User: How does a binder grip a site made largely of strands and loops, where acidic and basic side chains lie among a few hydrophobic ones? The target is a DUF1203 domain-containing protein from Pseudomonadota.

Target: MTYRINGLAPDPFLKFYGLSDAALAESGVIRYEVETCPGFPDRIGMKDIAPGENALLLNYEHLPVSSPYRSCHAIFVQEGADRAYDRVGVVPEVMTRRAIALRGVDERGFIVDADIAQGNEIEPLIHRLFENSAVDYIHAHHAHNAKHGCFSGLIERV

Starting nanobody: QVQLVESGGGSVQAGGSLRLSCAASGNIDSIKAVGWFRQAPGKEREGVAALRTRIGYTYYADSVKGRFTVSLDNAKNTVYLQMNSLKPEDTALYYCAAMGLGKNAPYFKPEQYAYWGQGTQVTVSA

Co-folded model of the target and the binder:
Amino acid sequence: MTYRINGLAPDPFLKFYGLSDAALAESGVIRYEVETCPGFPDRIGMKDIAPGENALLLNYEHLPVSSPYRSCHAIFVQEGADRAYDRVGVVPEVMTRRAIALRGVDERGFIVDADIAQGNEIEPLIHRLFENSAVDYIHAHHAHNAKHGCFSGLIERV
Amino acid sequence: QVQLVESGGGSVQAGGSLRLSCAASGNIDSIKAVGWFRQAPGKEREGVAALRTRIGYTYYADSVKGRFTVSLDNAKNTVYLQMNSLKPEDTALYYCAAMGLGKNAPYFKPEQYAYWGQGTQVTVSA
């Protein structure tokens, strides 16, 4: 068993690129010019946004299930990102440098197994969660990002 | 039961664009993913792009990354394949297919898909 990790498709965010701050605000979106790295993890390309680049802060339904676990939260996306992260058998650095909660979600949209891991413990936890046949996908979350968007990405069996 | 109807195929010069549509009807709630496949004469059917319909994640074959985009219009229950910068090698019969609940990746294996459309022809002239 191996796994695939994906960032968000850029499509829902394209409409915000290049808008004025006022037009963004009408949709509840805030532009930041990034001054420090790390600190602004992009959910599309799954990398920390570089200083001098723009980050968009917006509310996103990152767990769009019909169960009580349905969740929205603020996330960052890099303005101009046009290519989602997509890698097999590789855990991106944005995950490995942080404490990550991995949540096994079943086909009903319920979280049926979960744990927290850091660094080199992330990959073993992915494998353990996928030993449970009820787990459809793993929903990844930054465990300690209290200020900005906890959602990190999607993990699937391949 | 799920029914899939493709449209939007046709002929185009190299470098051109086409948008394919896959309208889904019937028991839509049983669909986990939609995949686009293509088959050129004398070749095996190959996966091109796929979309997890509920969670919005997309997947692409290496040969089409950056040129093709798959998307979903939930209001119309329609999946689109936007094909840009078309090449003669993209000439094929294109199928949409639906993956039911209880199936998993890989998204480019036809045997994972229970429902298939009739296909729509795409022809790209040099």
């Amino acid at each position: 068993m191996t796994y695939r990790i994906n960032g968000l498709a850029p499509d829902p965010f394209l409409k915000f690129y290049g808008l004025s701050d006022a037009a963004l605000a009408e949709s509840g979106v805030i532009r930041y010019e990034v001054e420090t790295c790390p600190g602004f993890p992009d959910r599309i390309g799954m990398k920390d946004i570089a200083p001098g680049e723009n980050a968009l802060l917006l509310n996103y339904e990152h767990l769009p299930v019909s169960s009580p676990y349905r969740s929205c939260h603020a996330i960052f996306v890099q303005e101009g990102a046009d290519r989602a992260y997509d890698r097999v058998g590789v855990v991106p650095e944005v995950m490995t440098r942080r404490a990550i909660a991995l949540r096994g979600v079943d086909e009903r949209g319920f979280i049926v197994d979960a744990d927290i891991a850091q660094g080199n413990e992330i990959e073993p936890l992915i494998h353990r969660l996928f030993e449970n046949s009820a787990v459809d996908y793993i929903h990844a979350h930054h465990a300690h990002n209290a200020k900005h968007g906890c959602f990190s990405g999607l993990i699937e069996r391949v | 039961q799920v029914q899939l109807v493709e449209s939007g195929g046709g002929s185009v010069q190299a470098g051109g664009s086409l948008r394919l549509s896959c309208a889904a009807s019937g028991n839509i709630d049983s669909i986990k993913a939609v995949g686009w496949f293509r088959q050129a004469p004398g070749k095996e059917r190959e996966g091109v792009a796929a979309l997890r319909t509920r969670i919005g994640y997309t997947y692409y074959a290496d040969s089409v990354k950056g040129r093709f985009t798959v998307s979903l219009d939930n209001a119309k229950n329609t999946v689109y394949l936007q094909m840009n910068s078309l090449k003669p090698e993209d000439t094929a019969l294109y199928y949409c297919a639906a993956m039911g609940l209880g199936k998993n990746a890989p998204y480019f294996k036809p045997e994972q898909y229970a429902y298939w459309g009739q296909g729509t022809q795409v022809t790209v002239s040099a």

Expert: It has to cover nonpolar surface while finding partners for the charges it shields from water. Every structure and outcome here is computed, and none is measured. Numbering runs sequentially along each chain, without an antibody scheme. Each round changes the parent sequence, meaning the best nanobody so far.

User: What does Tyr57Val + Asn104Thr + Ala105Gly do?

Expert: Tyr57 in CDR2 lies against target Asn6, Gly7, Leu8 and Leu154. In CDR3, Asn104 grazes target Asp136 and Arg157, and Ala105 grazes that arginine. The variant ranks lower, with no reliable placement on the target. Losing the broad ring may matter, but the changes cannot be separated.

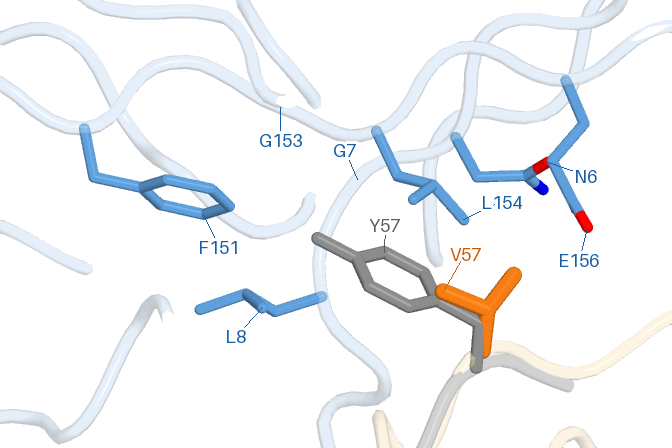
Tyr57Val is overlaid on the parent's pose, old side chain gray and new orange, with target residues including Asn6, Leu8 and Leu154 in blue. In every panel, a dashed line is a polar contact in that particular model; some don't hold up in repeat predictions, and the text doesn't count them.

User: And Leu101Phe?

Expert: Leu101 in CDR3 rests on target Glu107. The change is predicted to be damaging. The model cannot settle on a complex, so contacts offer no explanation.

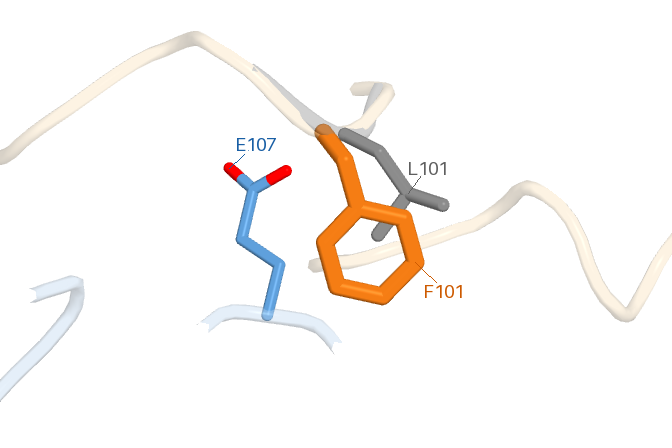
Leu101Phe is shown beside target Glu107.

User: What about Ile55Gln?

Expert: Ile55 in CDR2 nestles against target Pro64, Tyr137 and Leu154. Glutamine is a predicted loss. The binding mode becomes uncertain, probably because a polar amide suits this hydrophobic patch poorly.

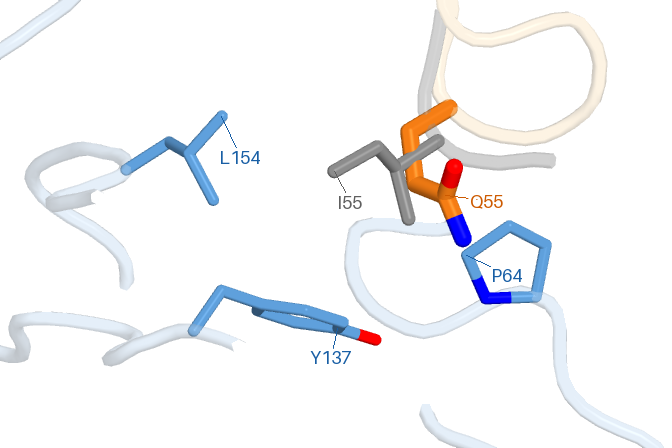
Ile55Gln appears with target Pro64, Tyr137 and Leu154.

User: How does Leu101Phe + Ala105Ile + Tyr107Arg fare?

Expert: Leu101 touches target Glu107, Ala105 brushes target Arg157, and the binder's Tyr107 lies against target Glu156 and hydrogen-bonds to it. The combination is inferior by the score. No dependable complex emerges, and since Leu101Phe loses alone, the other changes cannot be judged individually.

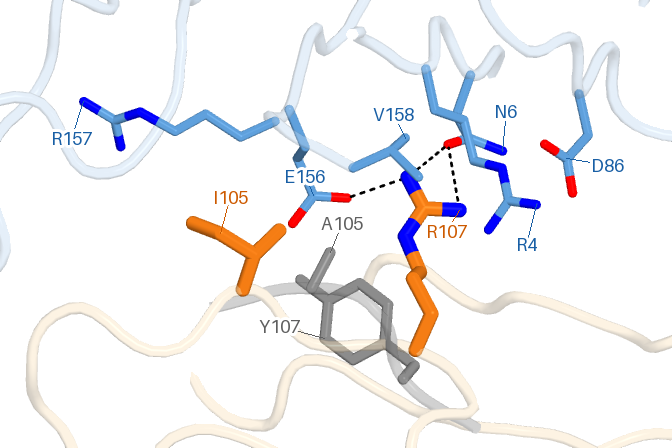
Ala105Ile + Tyr107Arg is drawn near target Arg4, Glu156 and Arg157.

User: What happens with Pro106Leu?

Expert: Pro106 in CDR3 has no lasting target contact. Leucine is predicted to be advantageous and enters the parent sequence. It reaches target Val158, while binder Asn104 settles against target Arg157 and Val158, and the backbone of Ala105 hydrogen-bonds to target Arg4. Binder Lys32 loses its salt bridge to target Glu107. Replacing proline may let the loop fit closer while adding hydrophobic contact.

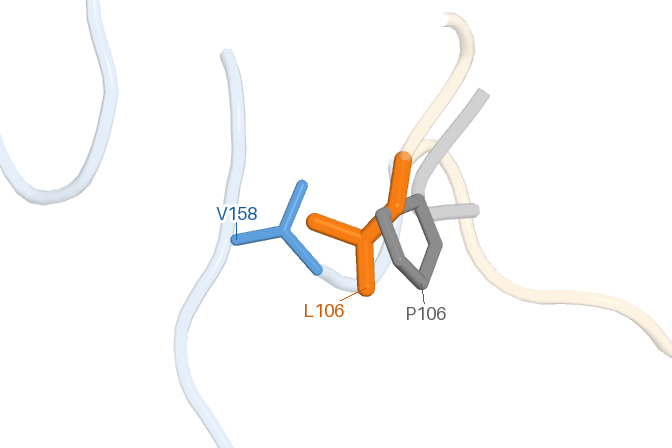
Pro106Leu is shown with target Val158.

User: And Leu101Phe on this parent sequence?

Expert: Leu101 still leans on target Glu107. This time the variant ranks higher and is kept. The ring spans target Glu107 and Asp136, although binder Gly102 loses a backbone hydrogen bond, and binder Tyr59 and Asn104 lose some packing. The same change loses before Pro106Leu, so the altered loop plausibly positions the larger ring better.

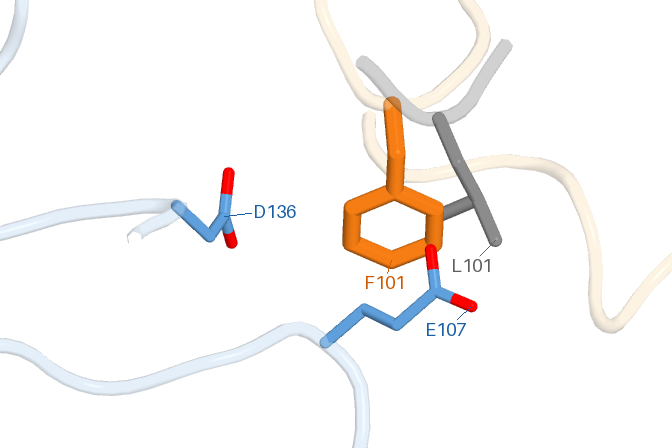
Leu101Phe appears beside target Glu107 and Asp136.

User: What does Tyr59Trp do?

Expert: Tyr59 in CDR2 touches target Arg4 and hydrogen-bonds to target Glu156. The variant is predicted to bind better and becomes the parent sequence. Tryptophan instead lies against target Asn6 and hydrogen-bonds to it, suggesting that a broad ring with its own donor suits this spot.

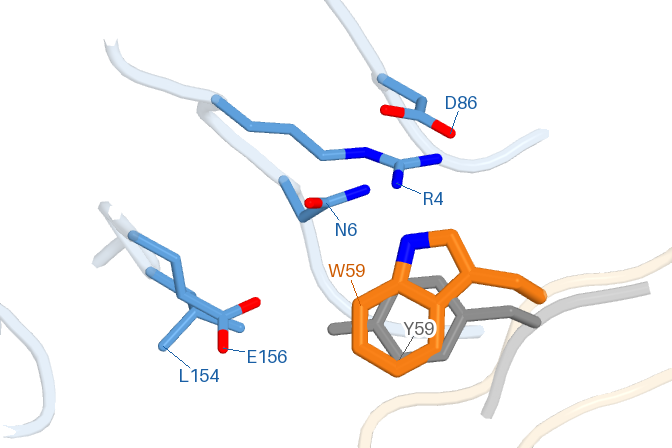
Tyr59Trp is drawn with target Arg4, Asn6 and Glu156.

User: How about Phe101Leu + Asn104Thr + Ala105Ser?

Expert: Phe101 covers target Glu107 and Asp136, and Asn104 meets target Val158. Ala105 sits against target Glu156, its backbone hydrogen-bonded to target Arg4 and Arg157. This round brings a large predicted loss. Threonine keeps its neighbour and serine adds hydrogen bonds, but leucine no longer reaches target Asp136. Removing the ring probably contributes, though its share is unknown.

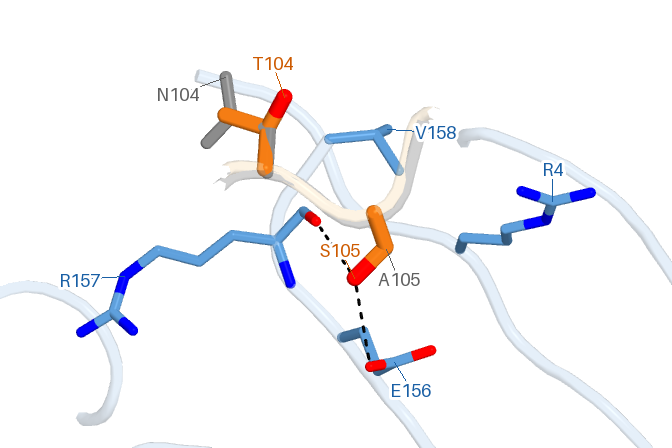
Asn104Thr + Ala105Ser appears with target Arg4, Glu156, Arg157 and Val158.

User: And Val34Ile + Thr58Arg + Asn104Ile?

Expert: Val34 in CDR1 makes no consistent target contact, Thr58 in CDR2 skims target Ala9, and Asn104 touches target Val158. The set is superior by the score, and all three changes carry forward. Arg58 lies along target Ala9 and Asp11, framework Tyr60 gains a hydrogen bond to that aspartate, and Ile104 covers target Arg157 and Val158. Ile34 stays out of contact. The wider footprint may explain the gain, but no single change can claim it.

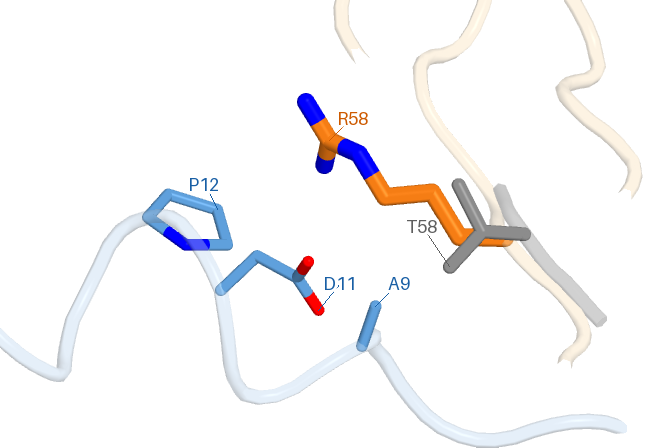
Thr58Arg is shown near target Ala9, Asp11 and Pro12.

User: What about Lys32His + Arg52Ile + Ala105Glu?

Expert: Lys32 in CDR1 forms a salt bridge with target Asp136, Arg52 in CDR2 bridges target Asp136 and Glu156, and Ala105 adjoins that glutamate. The variant ranks far lower and cannot be placed reliably. Removing positive charges while adding a negative one probably conflicts with this acidic patch.

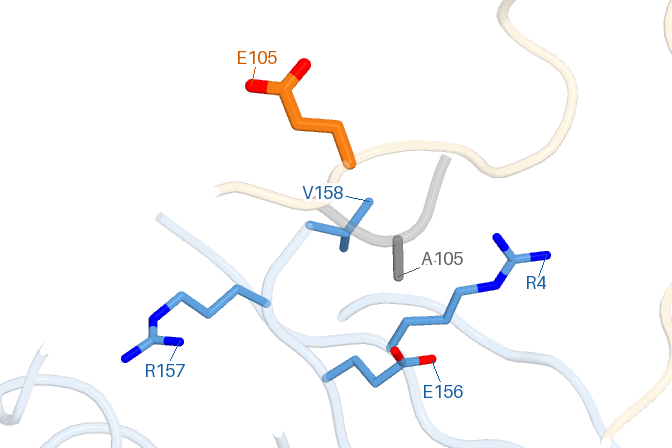
Ala105Glu is overlaid on the parent's pose beside target Arg4, Glu156 and Arg157.

User: What does Ala105Ser do alone?

Expert: Ala105 fits against target Glu156, with backbone bonds to target Arg4 and Arg157. The variant is predicted to bind worse. Serine retains those contacts and adds a hydrogen bond to the glutamate, but binder Ile104 loses target Arg157. The added bond may not repay the cost of stripping water from a hydroxyl.

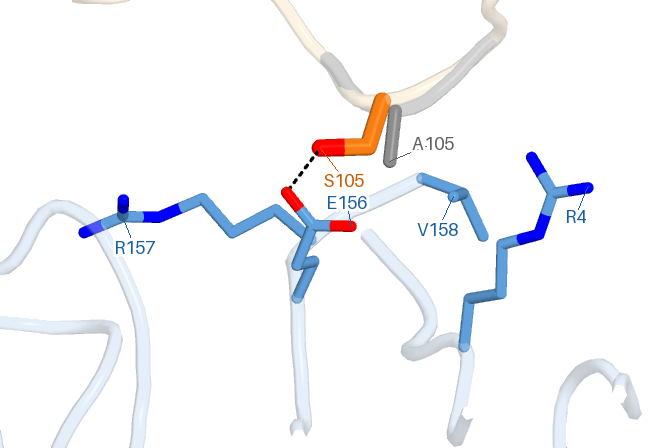
Ala105Ser is drawn with target Arg4, Glu156, Arg157 and Val158.

User: And Ala105Asp?

Expert: The same alanine borders target Glu156. Aspartate is predicted to be severely damaging. No trustworthy complex results, plausibly because two carboxylates would be pressed together.

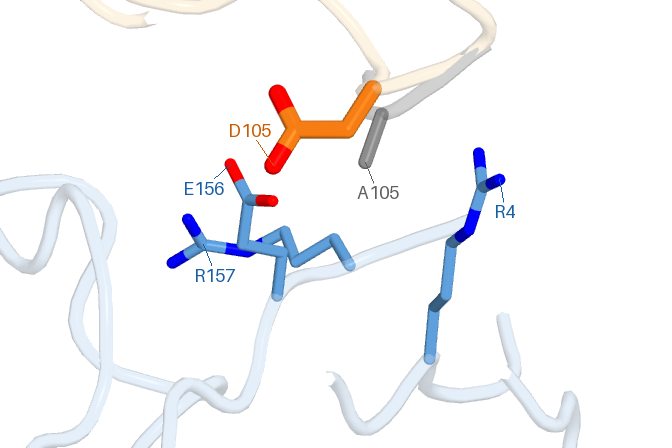
Ala105Asp appears beside target Arg4, Glu156 and Arg157.

User: How does Arg58Ile fare?

Expert: Arg58 rests on target Ala9 and Asp11. The change is predicted to be tolerated, ranking about level, and the parent sequence keeps arginine. Isoleucine touches the same residues, suggesting that packing matters more than charge here.

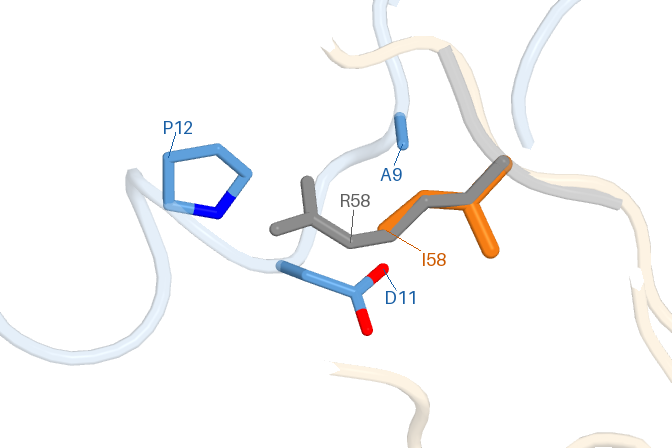
Arg58Ile is shown with target Ala9, Asp11 and Pro12.

User: What happens with Lys32Ser?

Expert: Lys32 pairs with target Asp136. Serine ranks lower. It makes no persistent contact, presumably being too short to reach and lacking the charge for a salt bridge.

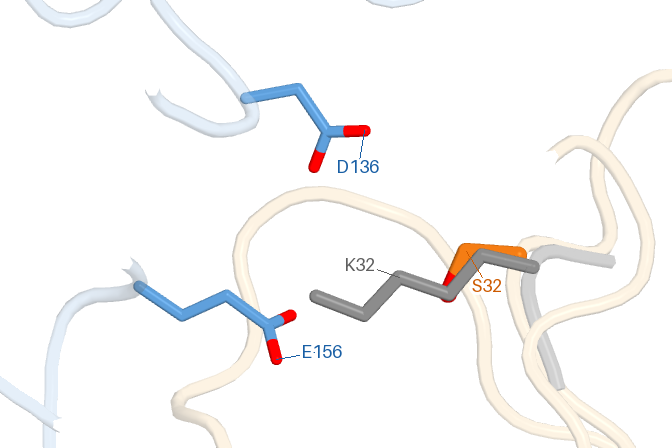
Lys32Ser is drawn near target Asp136 and Glu156.

User: And Asp29Ser + Lys103Leu + Ala105Gly?

Expert: Neither Asp29 in CDR1 nor Lys103 in CDR3 regularly meets the target, whereas Ala105 engages target Arg4, Glu156 and Arg157. The predicted loss is large, and the binding mode is unresolved. Glycine may remove packing and loosen the loop, though the other changes could also contribute.

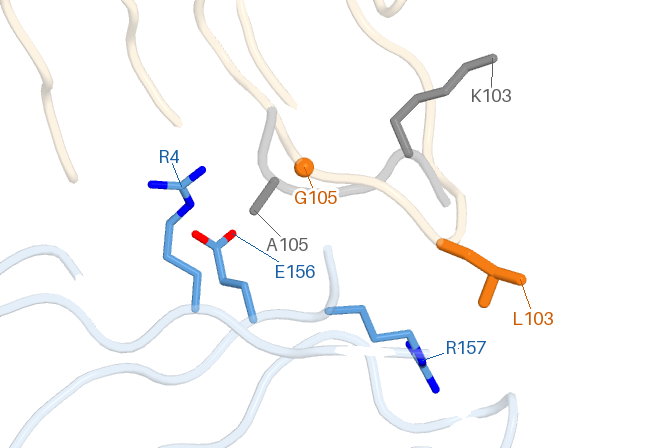
Lys103Leu + Ala105Gly appears with target Arg4, Glu156 and Arg157.

User: What does Arg52Ile do alone?

Expert: Arg52 forms salt bridges with target Asp136 and Glu156. The variant is predicted to bind far worse. Isoleucine only brushes target Leu154 and Glu156, and binder Ile104 loses target Arg157. Binder Lys32 picks up a bridge to the glutamate, but apparently cannot replace an arginine that engages both acids.

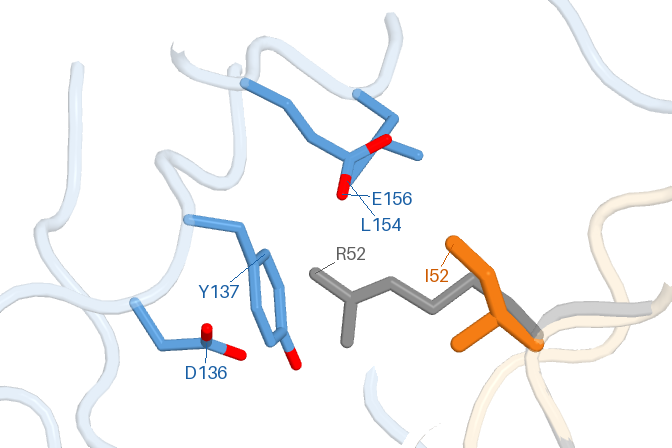
Arg52Ile is shown with target Asp136, Tyr137, Leu154 and Glu156.

User: Which design is best overall?

Expert: The one carrying Val34Ile + Thr58Arg + Tyr59Trp + Leu101Phe + Asn104Ile + Pro106Leu. It ranks far higher than the start, and its interface is predicted with confidence.

Its sequence: QVQLVESGGGSVQAGGSLRLSCAASGNIDSIKAIGWFRQAPGKEREGVAALRTRIGYRWYADSVKGRFTVSLDNAKNTVYLQMNSLKPEDTALYYCAAMGFGKIALYFKPEQYAYWGQGTQVTVSA

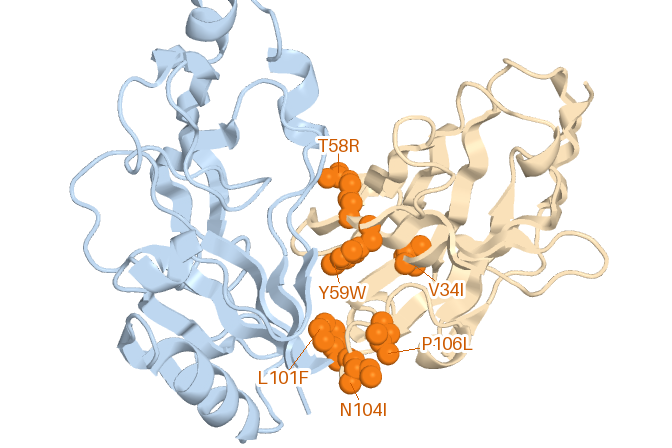
The whole complex shows the target in pale blue and the binder in pale orange, with side chains that differ from the start as orange spheres.

User: So what does this target want from a binder?

Expert: The predictions favor positive charge facing target Asp136 and Glu156, supplied by binder Arg52 above all and supported by Lys32. Around that, they favor hydrophobic and aromatic binder residues: Ile55 on the patch around target Leu154, Trp59 at target Asn6, Leu106 at target Val158 and, once that leucine is present, Phe101 over target Glu107 and Asp136.

Binder Tyr57, Ile104 and Tyr107 also carry the modelled interface, though none is varied alone, and position 58 accepts arginine or isoleucine. At binder position 105, the predictions favor alanine, which is small enough to sit close while its backbone bonds to the target's strands. They argue against serine and especially an acid there, against glutamine at 55, and against giving up the salt bridges to target Asp136 and Glu156.